Researcher: The target is an acyl-CoA thioesterase from Alphaproteobacteria: MIETYKGVVHPVLCDVMGHMTTRHYAAAFDDASYHLAHACNLPVDDKNGFVDLELTLKFLAELRTGDIFVIRSAITGIGNSSFGARHKMVNCMNNSVAAVQEATYACFDLVKRKSVPLPDAFRERAESLLISESD

The starting design is a 72-residue minibinder: SDYETTITIRFHYRDADGRYAFPGDEPSSSADADDDPVAEEALREAKDDYFGRLADSMDITVTRRRLPRPGQ

Modelled complex:
Amino acid sequence: MIETYKGVVHPVLCDVMGHMTTRHYAAAFDDASYHLAHACNLPVDDKNGFVDLELTLKFLAELRTGDIFVIRSAITGIGNSSFGARHKMVNCMNNSVAAVQEATYACFDLVKRKSVPLPDAFRERAESLLISESD
Amino acid sequence: SDYETTITIRFHYRDADGRYAFPGDEPSSSADADDDPVAEEALREAKDDYFGRLADSMDITVTRRRLPRPGQ
Repeated sequence: MIETYKGVVHPVLCDVMGHMTTRHYAAAFDDASYHLAHACNLPVDDKNGFVDLELTLKFLAELRTGDIFVIRSAITGIGNSSFGARHKMVNCMNNSVAAVQEATYACFDLVKRKSVPLPDAFRERAESLLISESD
Repeated sequence: SDYETTITIRFHYRDADGRYAFPGDEPSSSADADDDPVAEEALREAKDDYFGRLADSMDITVTRRRLPRPGQ
């Protein structure tokens, strides 16, 4: 896995109980997805990119005001135009997994709104980040 | 907490002809499977900020599951 995000649970990200809210977990996972795409040499601009096909988020522990966390990401599958990823959000204060996102993306022509085959450069890099399903 | 909250979001895209861009992709109309409809509405309001950009619709399922007590 590679590190794709590092953040601080700022008070503004929290509810009145001092817990980071769901939308800010999603924001951090969104940043992680772009860093993973970049690490795999996937072109991302106003005409080329990727789209979300399915996201599954599991919330396992709360992040509290002042906590520091990281996201670590890996490739879980490589299709013709689609790829899977796992993003693990880890609380650096206690090394616990706070959340996990399983994601399926598609390489997409943003102008034509159609899936396109994954580039060869992406496949080569993504293969090096490919993990088997965790037991 | 003794609960695992799982949120699954599926996204649907139409091409220029109005057809679904991905084979076999059809939106669900059911929201009755949600354990937390308030969380679902909050996620629908957050669409395009952090996920599902360009999607024409999405299906959201929120479930809560009591975690088994650790054995040891």

How does it sit on the target?

Modeller: None of these binders has been made or assayed, so every structure and outcome is a prediction. The binder's first strand pairs backbone to backbone with the target strand running from L53 to F59. The following binder loop reaches target V51, F108 and R113, while the binder's helix and the loop after it face target R23, A26, A27 and D30.

Researcher: Do Y to F at position 13 and L to D at position 43 cost the binder anything?

Modeller: Yes, predicted binding drops. Without its hydroxyl, binder loop residue 13 loses a hydrogen bond to the backbone of target D52. Binder L43 only grazes target T22 to begin with, so the lost bond is the likelier cause, though the edits aren't separated.

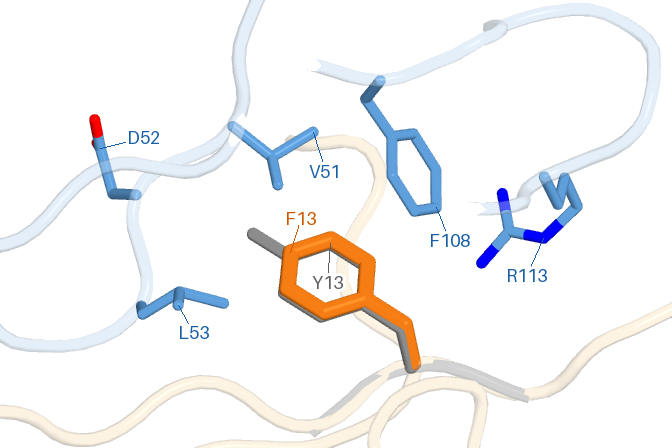
Y to F at position 13, old side chain gray and new orange, with target V51, D52, L53, F108 and R113 in blue. Each close-up shows one of several predicted models, with close polar atoms joined by dashes; the text counts only contacts that most of the models share.

Researcher: Pick the word for binding with F to I at position 11: stronger or weaker?

Modeller: Weaker, as modelled. On the binder's first strand, F11 lies against target D52, L53 and L55. Isoleucine keeps the backbone pairing but loses the packing against L53, suggesting that this spot needs the ring's reach.

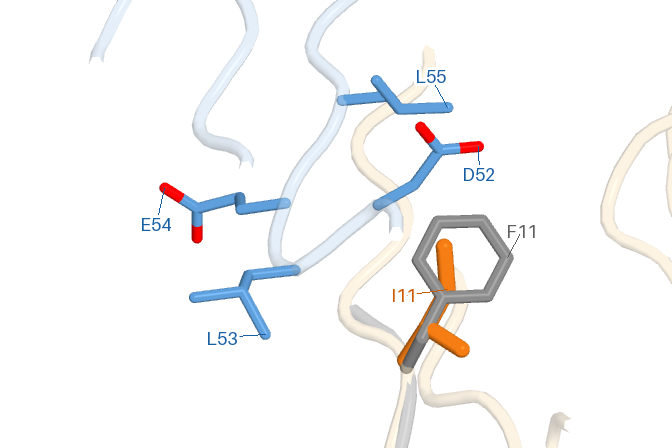
F to I at position 11, with target D52, L53, E54 and L55.

Researcher: Would a variant with E to K at position 4 and F to V at position 11 improve on the running best?

Modeller: No, it's a large predicted setback. Valine stops packing against both target L53 and L55. Binder residue 4 also loses touch with target K58, plausibly because two lysines repel. Either edit could contribute.

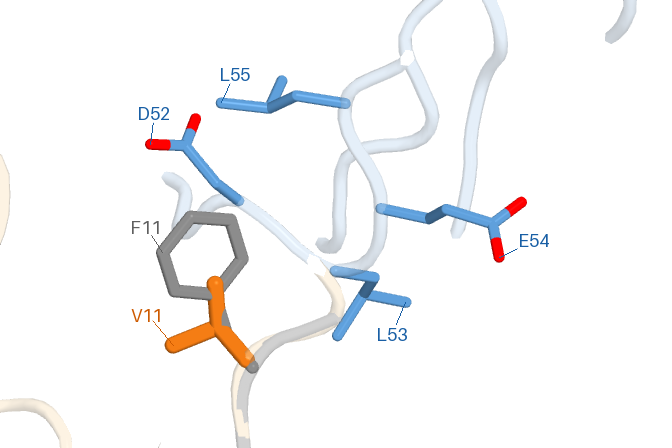
F to V at position 11, with target D52, L53, E54 and L55.

Researcher: With D to E at position 49, does the binder become less sticky?

Modeller: No, it's predicted to be about equally sticky. Either acid on the binder's helix forms a salt bridge with target R23, so the extra length seems tolerated. The start remains the running best.

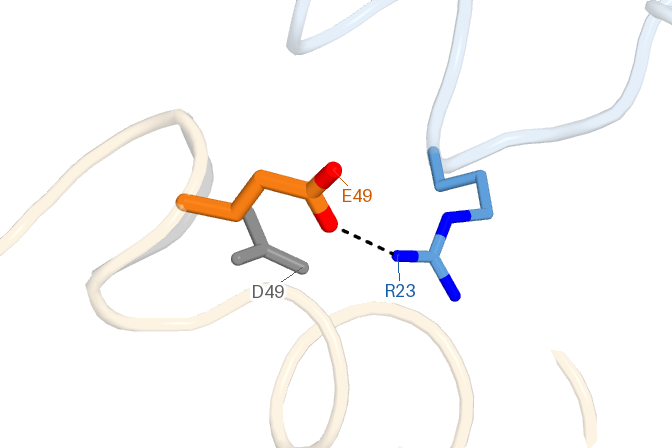
D to E at position 49, with target R23.

Researcher: With Y to F at position 3 and T to G at position 5, would binding suffer?

Modeller: Yes, computed binding suffers, and the contacts don't show why. Binder residue 3 still grazes target F59, and residue 5 keeps its backbone bond to it. Glycine's flexibility may make the strand less stable.

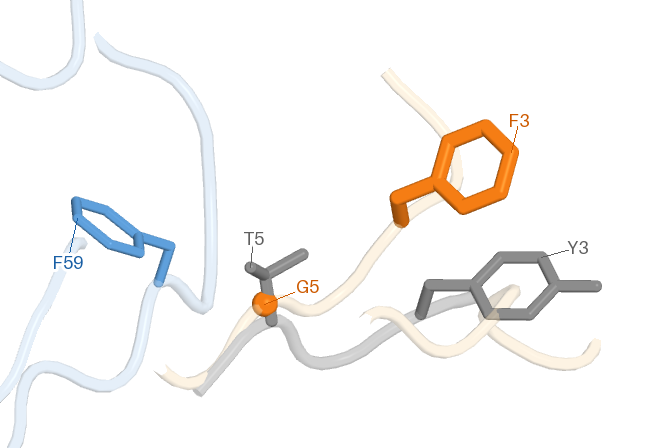
Y to F at position 3 and T to G at position 5, with target F59.

Researcher: Are T to N at position 8 and F to Y at position 11 likely to make the binder stickier?

Modeller: No, predicted binding is about unchanged. Binder N8 keeps a hydrogen bond to target T56 and trades packing against target E54 for another. Tyrosine covers the same target residues as phenylalanine, which fits a preference for a ring here.

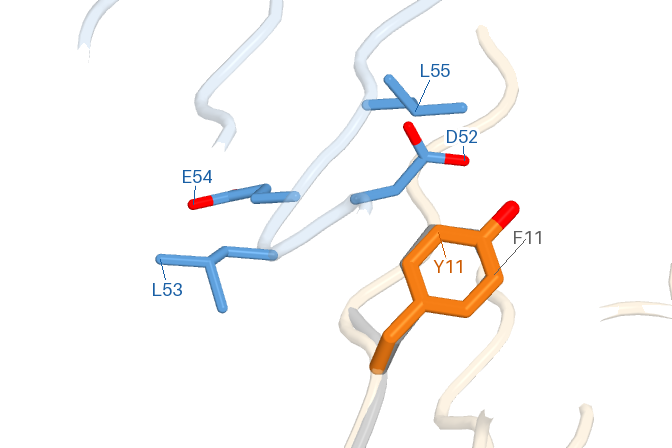
F to Y at position 11, with target D52, L53, E54 and L55.

Researcher: Do R to D at position 53 and D to P at position 56 cost us anything?

Modeller: Yes, modelled binding falls. Binder R53 gives up its salt bridge with target D30, and binder D56 its bridge with target R113. An acid is a poor partner for D30, and proline may distort the binder's third strand, so both are suspects.

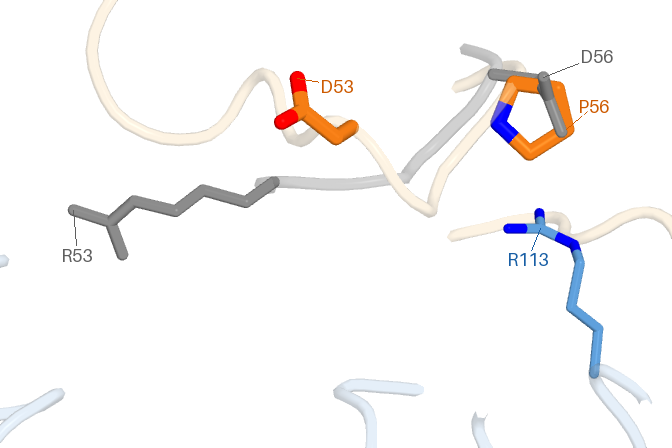
R to D at position 53 and D to P at position 56, with target R113 and the old binder overlaid on the new pose.

Researcher: Stronger or weaker with E to W at position 45 and D to N at position 56?

Modeller: Stronger, by prediction. Binder E45 has no steady partner, whereas tryptophan spreads over T22, R23 and A26 on the target helix. Binder N56 meets target R113 through a hydrogen bond in place of the salt bridge. Neither edit can take sole credit, and both enter the running best.

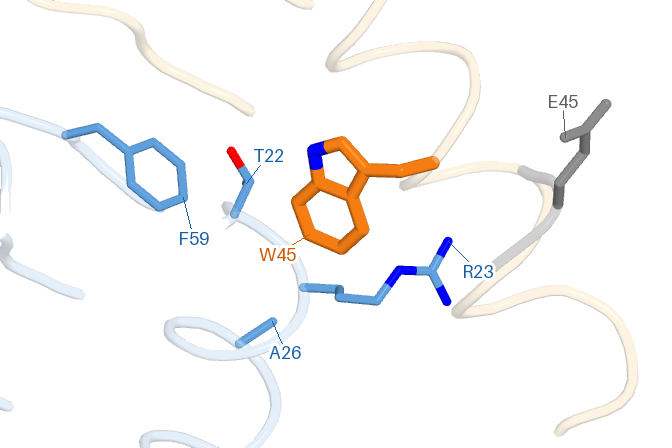
E to W at position 45, with target T22, R23, A26 and F59 and the old binder overlaid on the new pose.

Researcher: Would I to T at position 7 and Y to F at position 13 improve on that?

Modeller: No, the predicted setback is large. The smaller, polar T7 no longer rests against target F59, and binder T5 loses its backbone bond there. Binder residue 13 again loses its bond to target D52. The paired strand may be loosening at both ends.

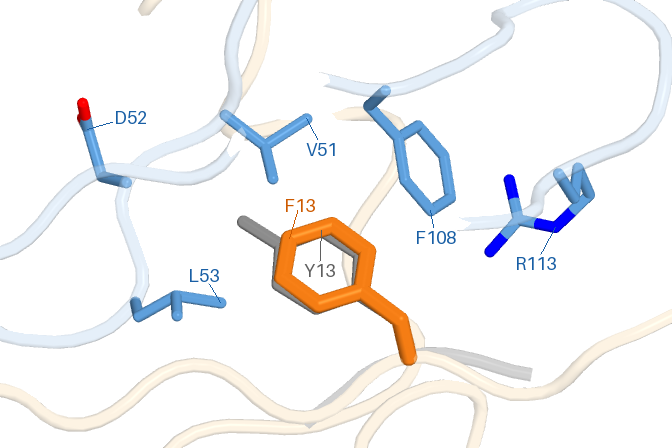
Y to F at position 13, with target V51, D52, L53, F108 and R113.

Researcher: With R to L at position 14, does the binder become less sticky?

Modeller: No, it's about as sticky in the model. This binder loop residue bonds to target R113 through its backbone, which leucine does too. The edit isn't kept.

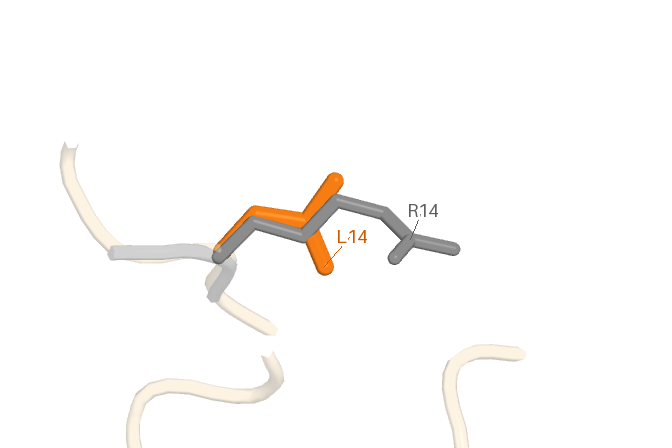
R to L at position 14, with no target residue near enough to draw.

Researcher: Would binding suffer with Y to I at position 13 and D to N at position 15?

Modeller: Yes, it's expected to. Isoleucine still touches target V51 and F108 but cannot supply the hydrogen bond to D52. Binder N15 only skims target R113 and K114, perhaps because it lacks aspartate's attraction to those positive residues.

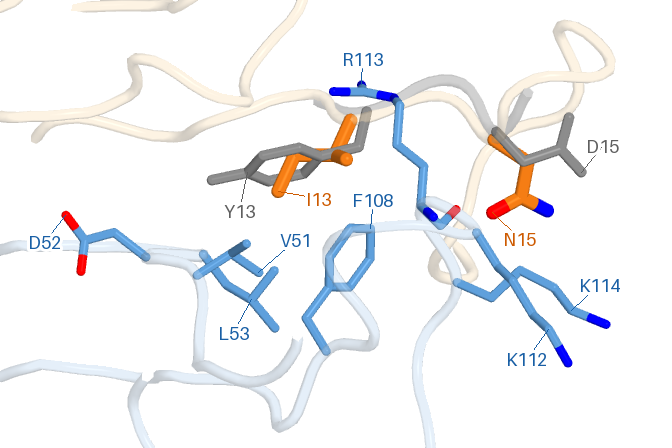
Y to I at position 13 and D to N at position 15, with target V51, D52, F108, R113 and K114.

Researcher: Is D to W at position 15 likely to make it stickier?

Modeller: No, it's predicted to be far less sticky. Tryptophan keeps contact with target R113 and K114 and adds F108, but binder A21 loses its own contact with F108. The bulky ring may crowd the loop while removing a useful charge.

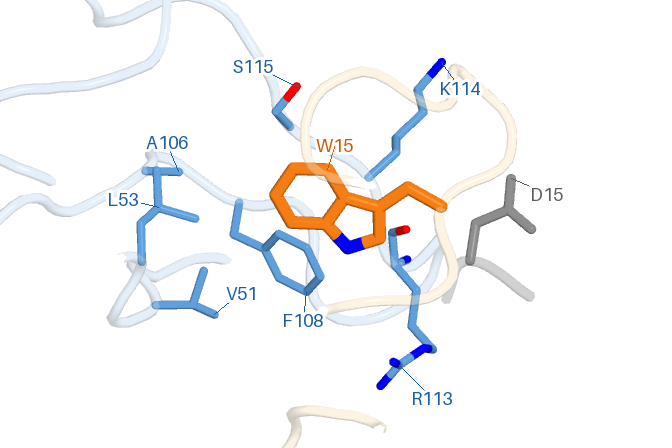
D to W at position 15, with target residues including F108, R113 and K114.

Researcher: Do R to N at position 10 and R to E at position 14 cost anything?

Modeller: Yes, computed binding weakens. Binder N10 still touches target E54 but cannot form arginine's salt bridge, while binder E14 keeps the backbone bond to target R113. Since position 14 tolerates leucine, I suspect the lost bridge, though the charge reversal could matter too.

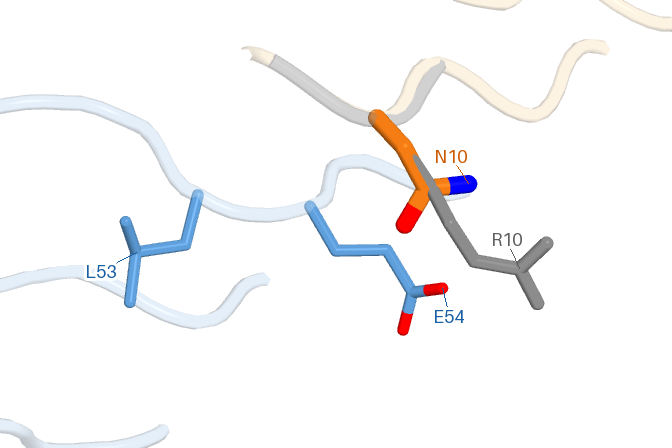
R to N at position 10, with target L53 and E54.

Researcher: Which word fits E to W at position 4: stronger or weaker?

Modeller: Weaker, in the prediction. Binder E4 lies against target K58 and L60, and tryptophan retains only L60, so it may fit this end of the strand poorly. Binder A16 also loses its backbone bond to target K112.

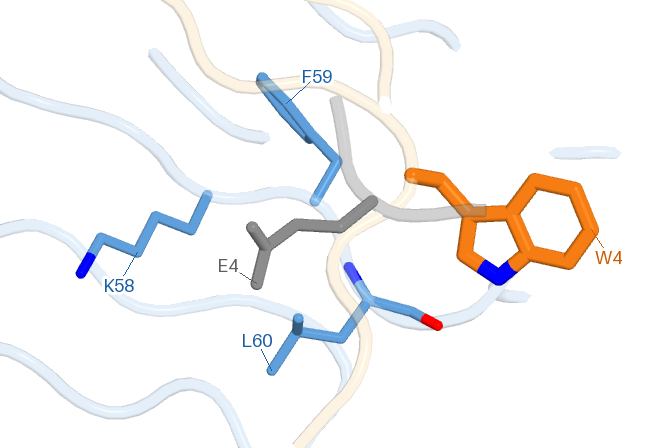
E to W at position 4, with target K58, F59 and L60.

Researcher: Would D to T at position 32 and W to E at position 45 improve on the running best?

Modeller: Yes, it's a predicted improvement, and both are carried forward. Binder residue 32, on the second strand, has no steady target contact either way, and the restored E45 merely brushes target T22. Meanwhile binder D49 gains hydrogen bonds to target T22 and R23, and binder Y50 regains target A26. Tryptophan's packing appears dispensable, though which edit helps is unclear.

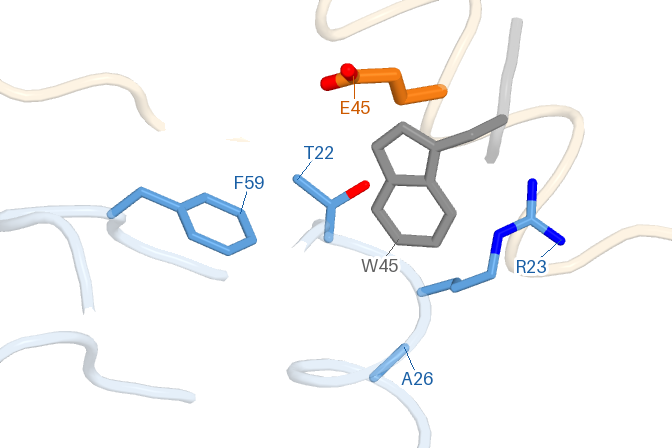
W to E at position 45, with target T22, R23, A26 and F59.

Researcher: With E to S at position 45, does the binder become less sticky?

Modeller: No, modelled binding stays about level. Both side chains only brush target T22, so there seems little to lose. Binder E45 stays.

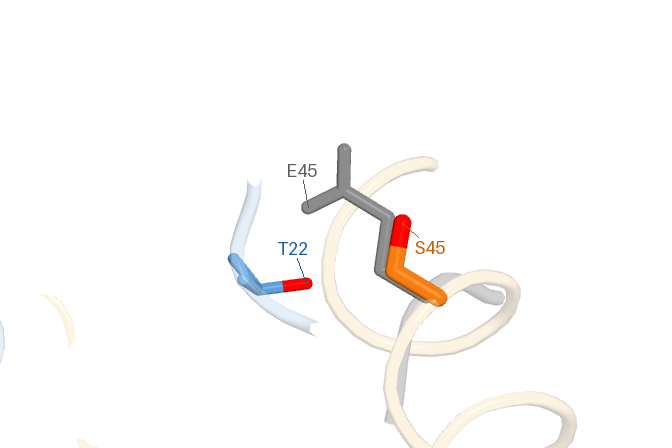
E to S at position 45, with target T22.

Researcher: Would binding suffer with T to F at position 6 and A to Y at position 16?

Modeller: Yes, predicted binding suffers greatly. Binder F6 still meets target K58, but binder E4 slips off target L60. Binder Y16 exchanges the backbone pairing with target K112 for a bond to the backbone of target V111. Either ring may be too bulky for its site.

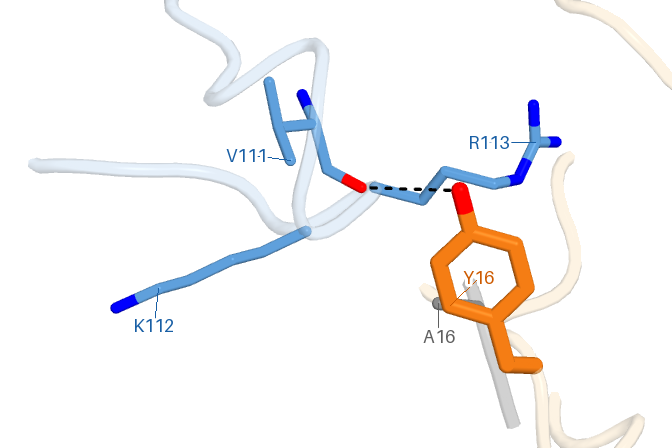
A to Y at position 16, with target V111, K112 and R113.

Researcher: Is D to H at position 49 likely to make it stickier?

Modeller: Yes, it's predicted to be stickier, and this variant becomes the running best. Aspartate engages target T22 and R23, whereas histidine sits against target A26 and A27 and hydrogen-bonds to D30. Binder E45 takes up bonds to the backbone of T22 and R23. A ring that can donate a hydrogen bond plausibly suits alanines bordered by an acid.

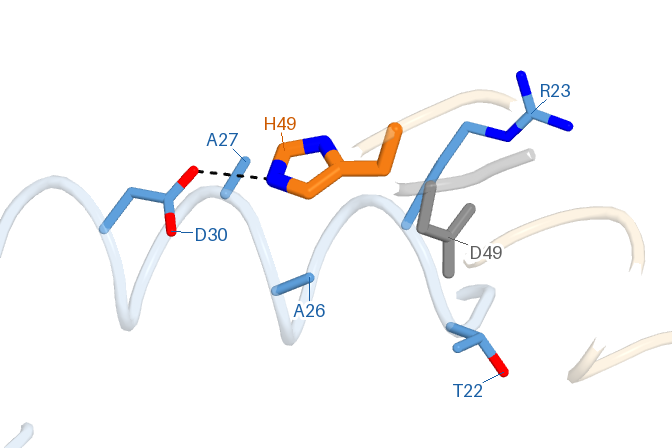
D to H at position 49, with target T22, R23, A26, A27 and D30.

Researcher: Do E to F at position 4 and A to D at position 16 cost anything?

Modeller: No, computed binding holds, though neither edit is kept. Phenylalanine preserves contact with target K58 and L60, suggesting that fit matters more than negative charge there. Binder residue 16 only skims the target around K112, before and after.

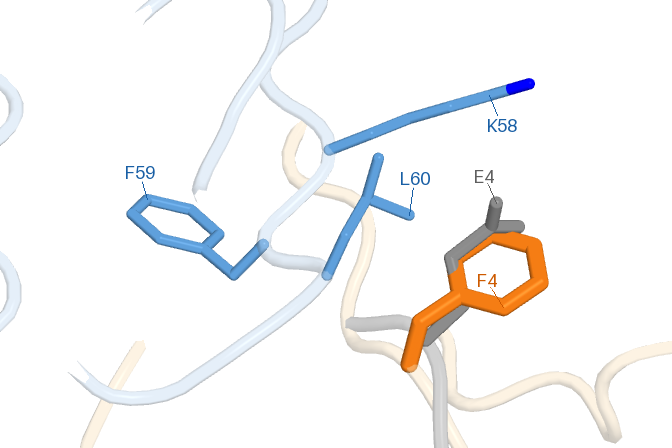
E to F at position 4, with target K58, F59 and L60.

Researcher: Which design is best overall?

Modeller: The one with D to T at position 32, D to H at position 49 and D to N at position 56. Its predicted binding is far better than the start's, and its interface is modelled with confidence.

Its sequence is: SDYETTITIRFHYRDADGRYAFPGDEPSSSATADDDPVAEEALREAKDHYFGRLANSMDITVTRRRLPRPGQ

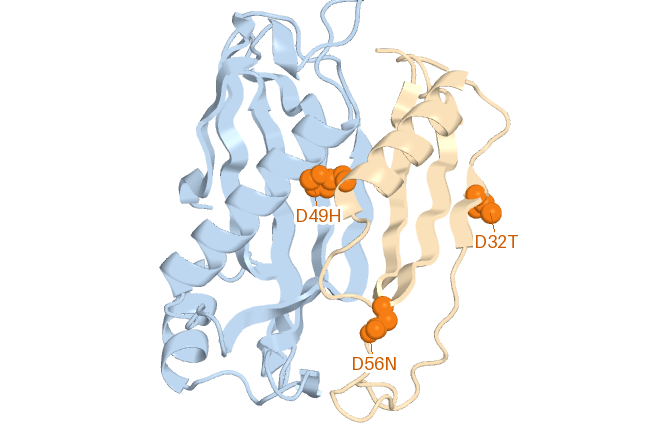
The whole final complex, target pale blue and binder pale orange, with side chains that differ from the start as orange spheres.

Researcher: What does this target want from a binder?

Modeller: The predictions favor a strand paired along target L53 to F59. It carries a hydrophobic I7 against target F59, a positive R10 beside target E54, and an aromatic residue 11 over target L53 and L55. In the next loop, they favor Y13, whose hydroxyl reaches the backbone of target D52, and a small acidic D15 near target K114.

At the target helix, they favor binder H49 against A26, A27 and D30, with binder R53 also pairing with D30. A polar binder residue 56 serves target R113. Binder positions 14 and 45 look more forgiving.

They argue against shrinking binder residues 7 or 11, removing the hydroxyl at 13, or placing tryptophan at 4 or 15. Glycine at 5, proline at 56, an acid at 53 and large rings at 6 or 16 also look risky, though these, like the edits at 7 and 13, appear only alongside another edit.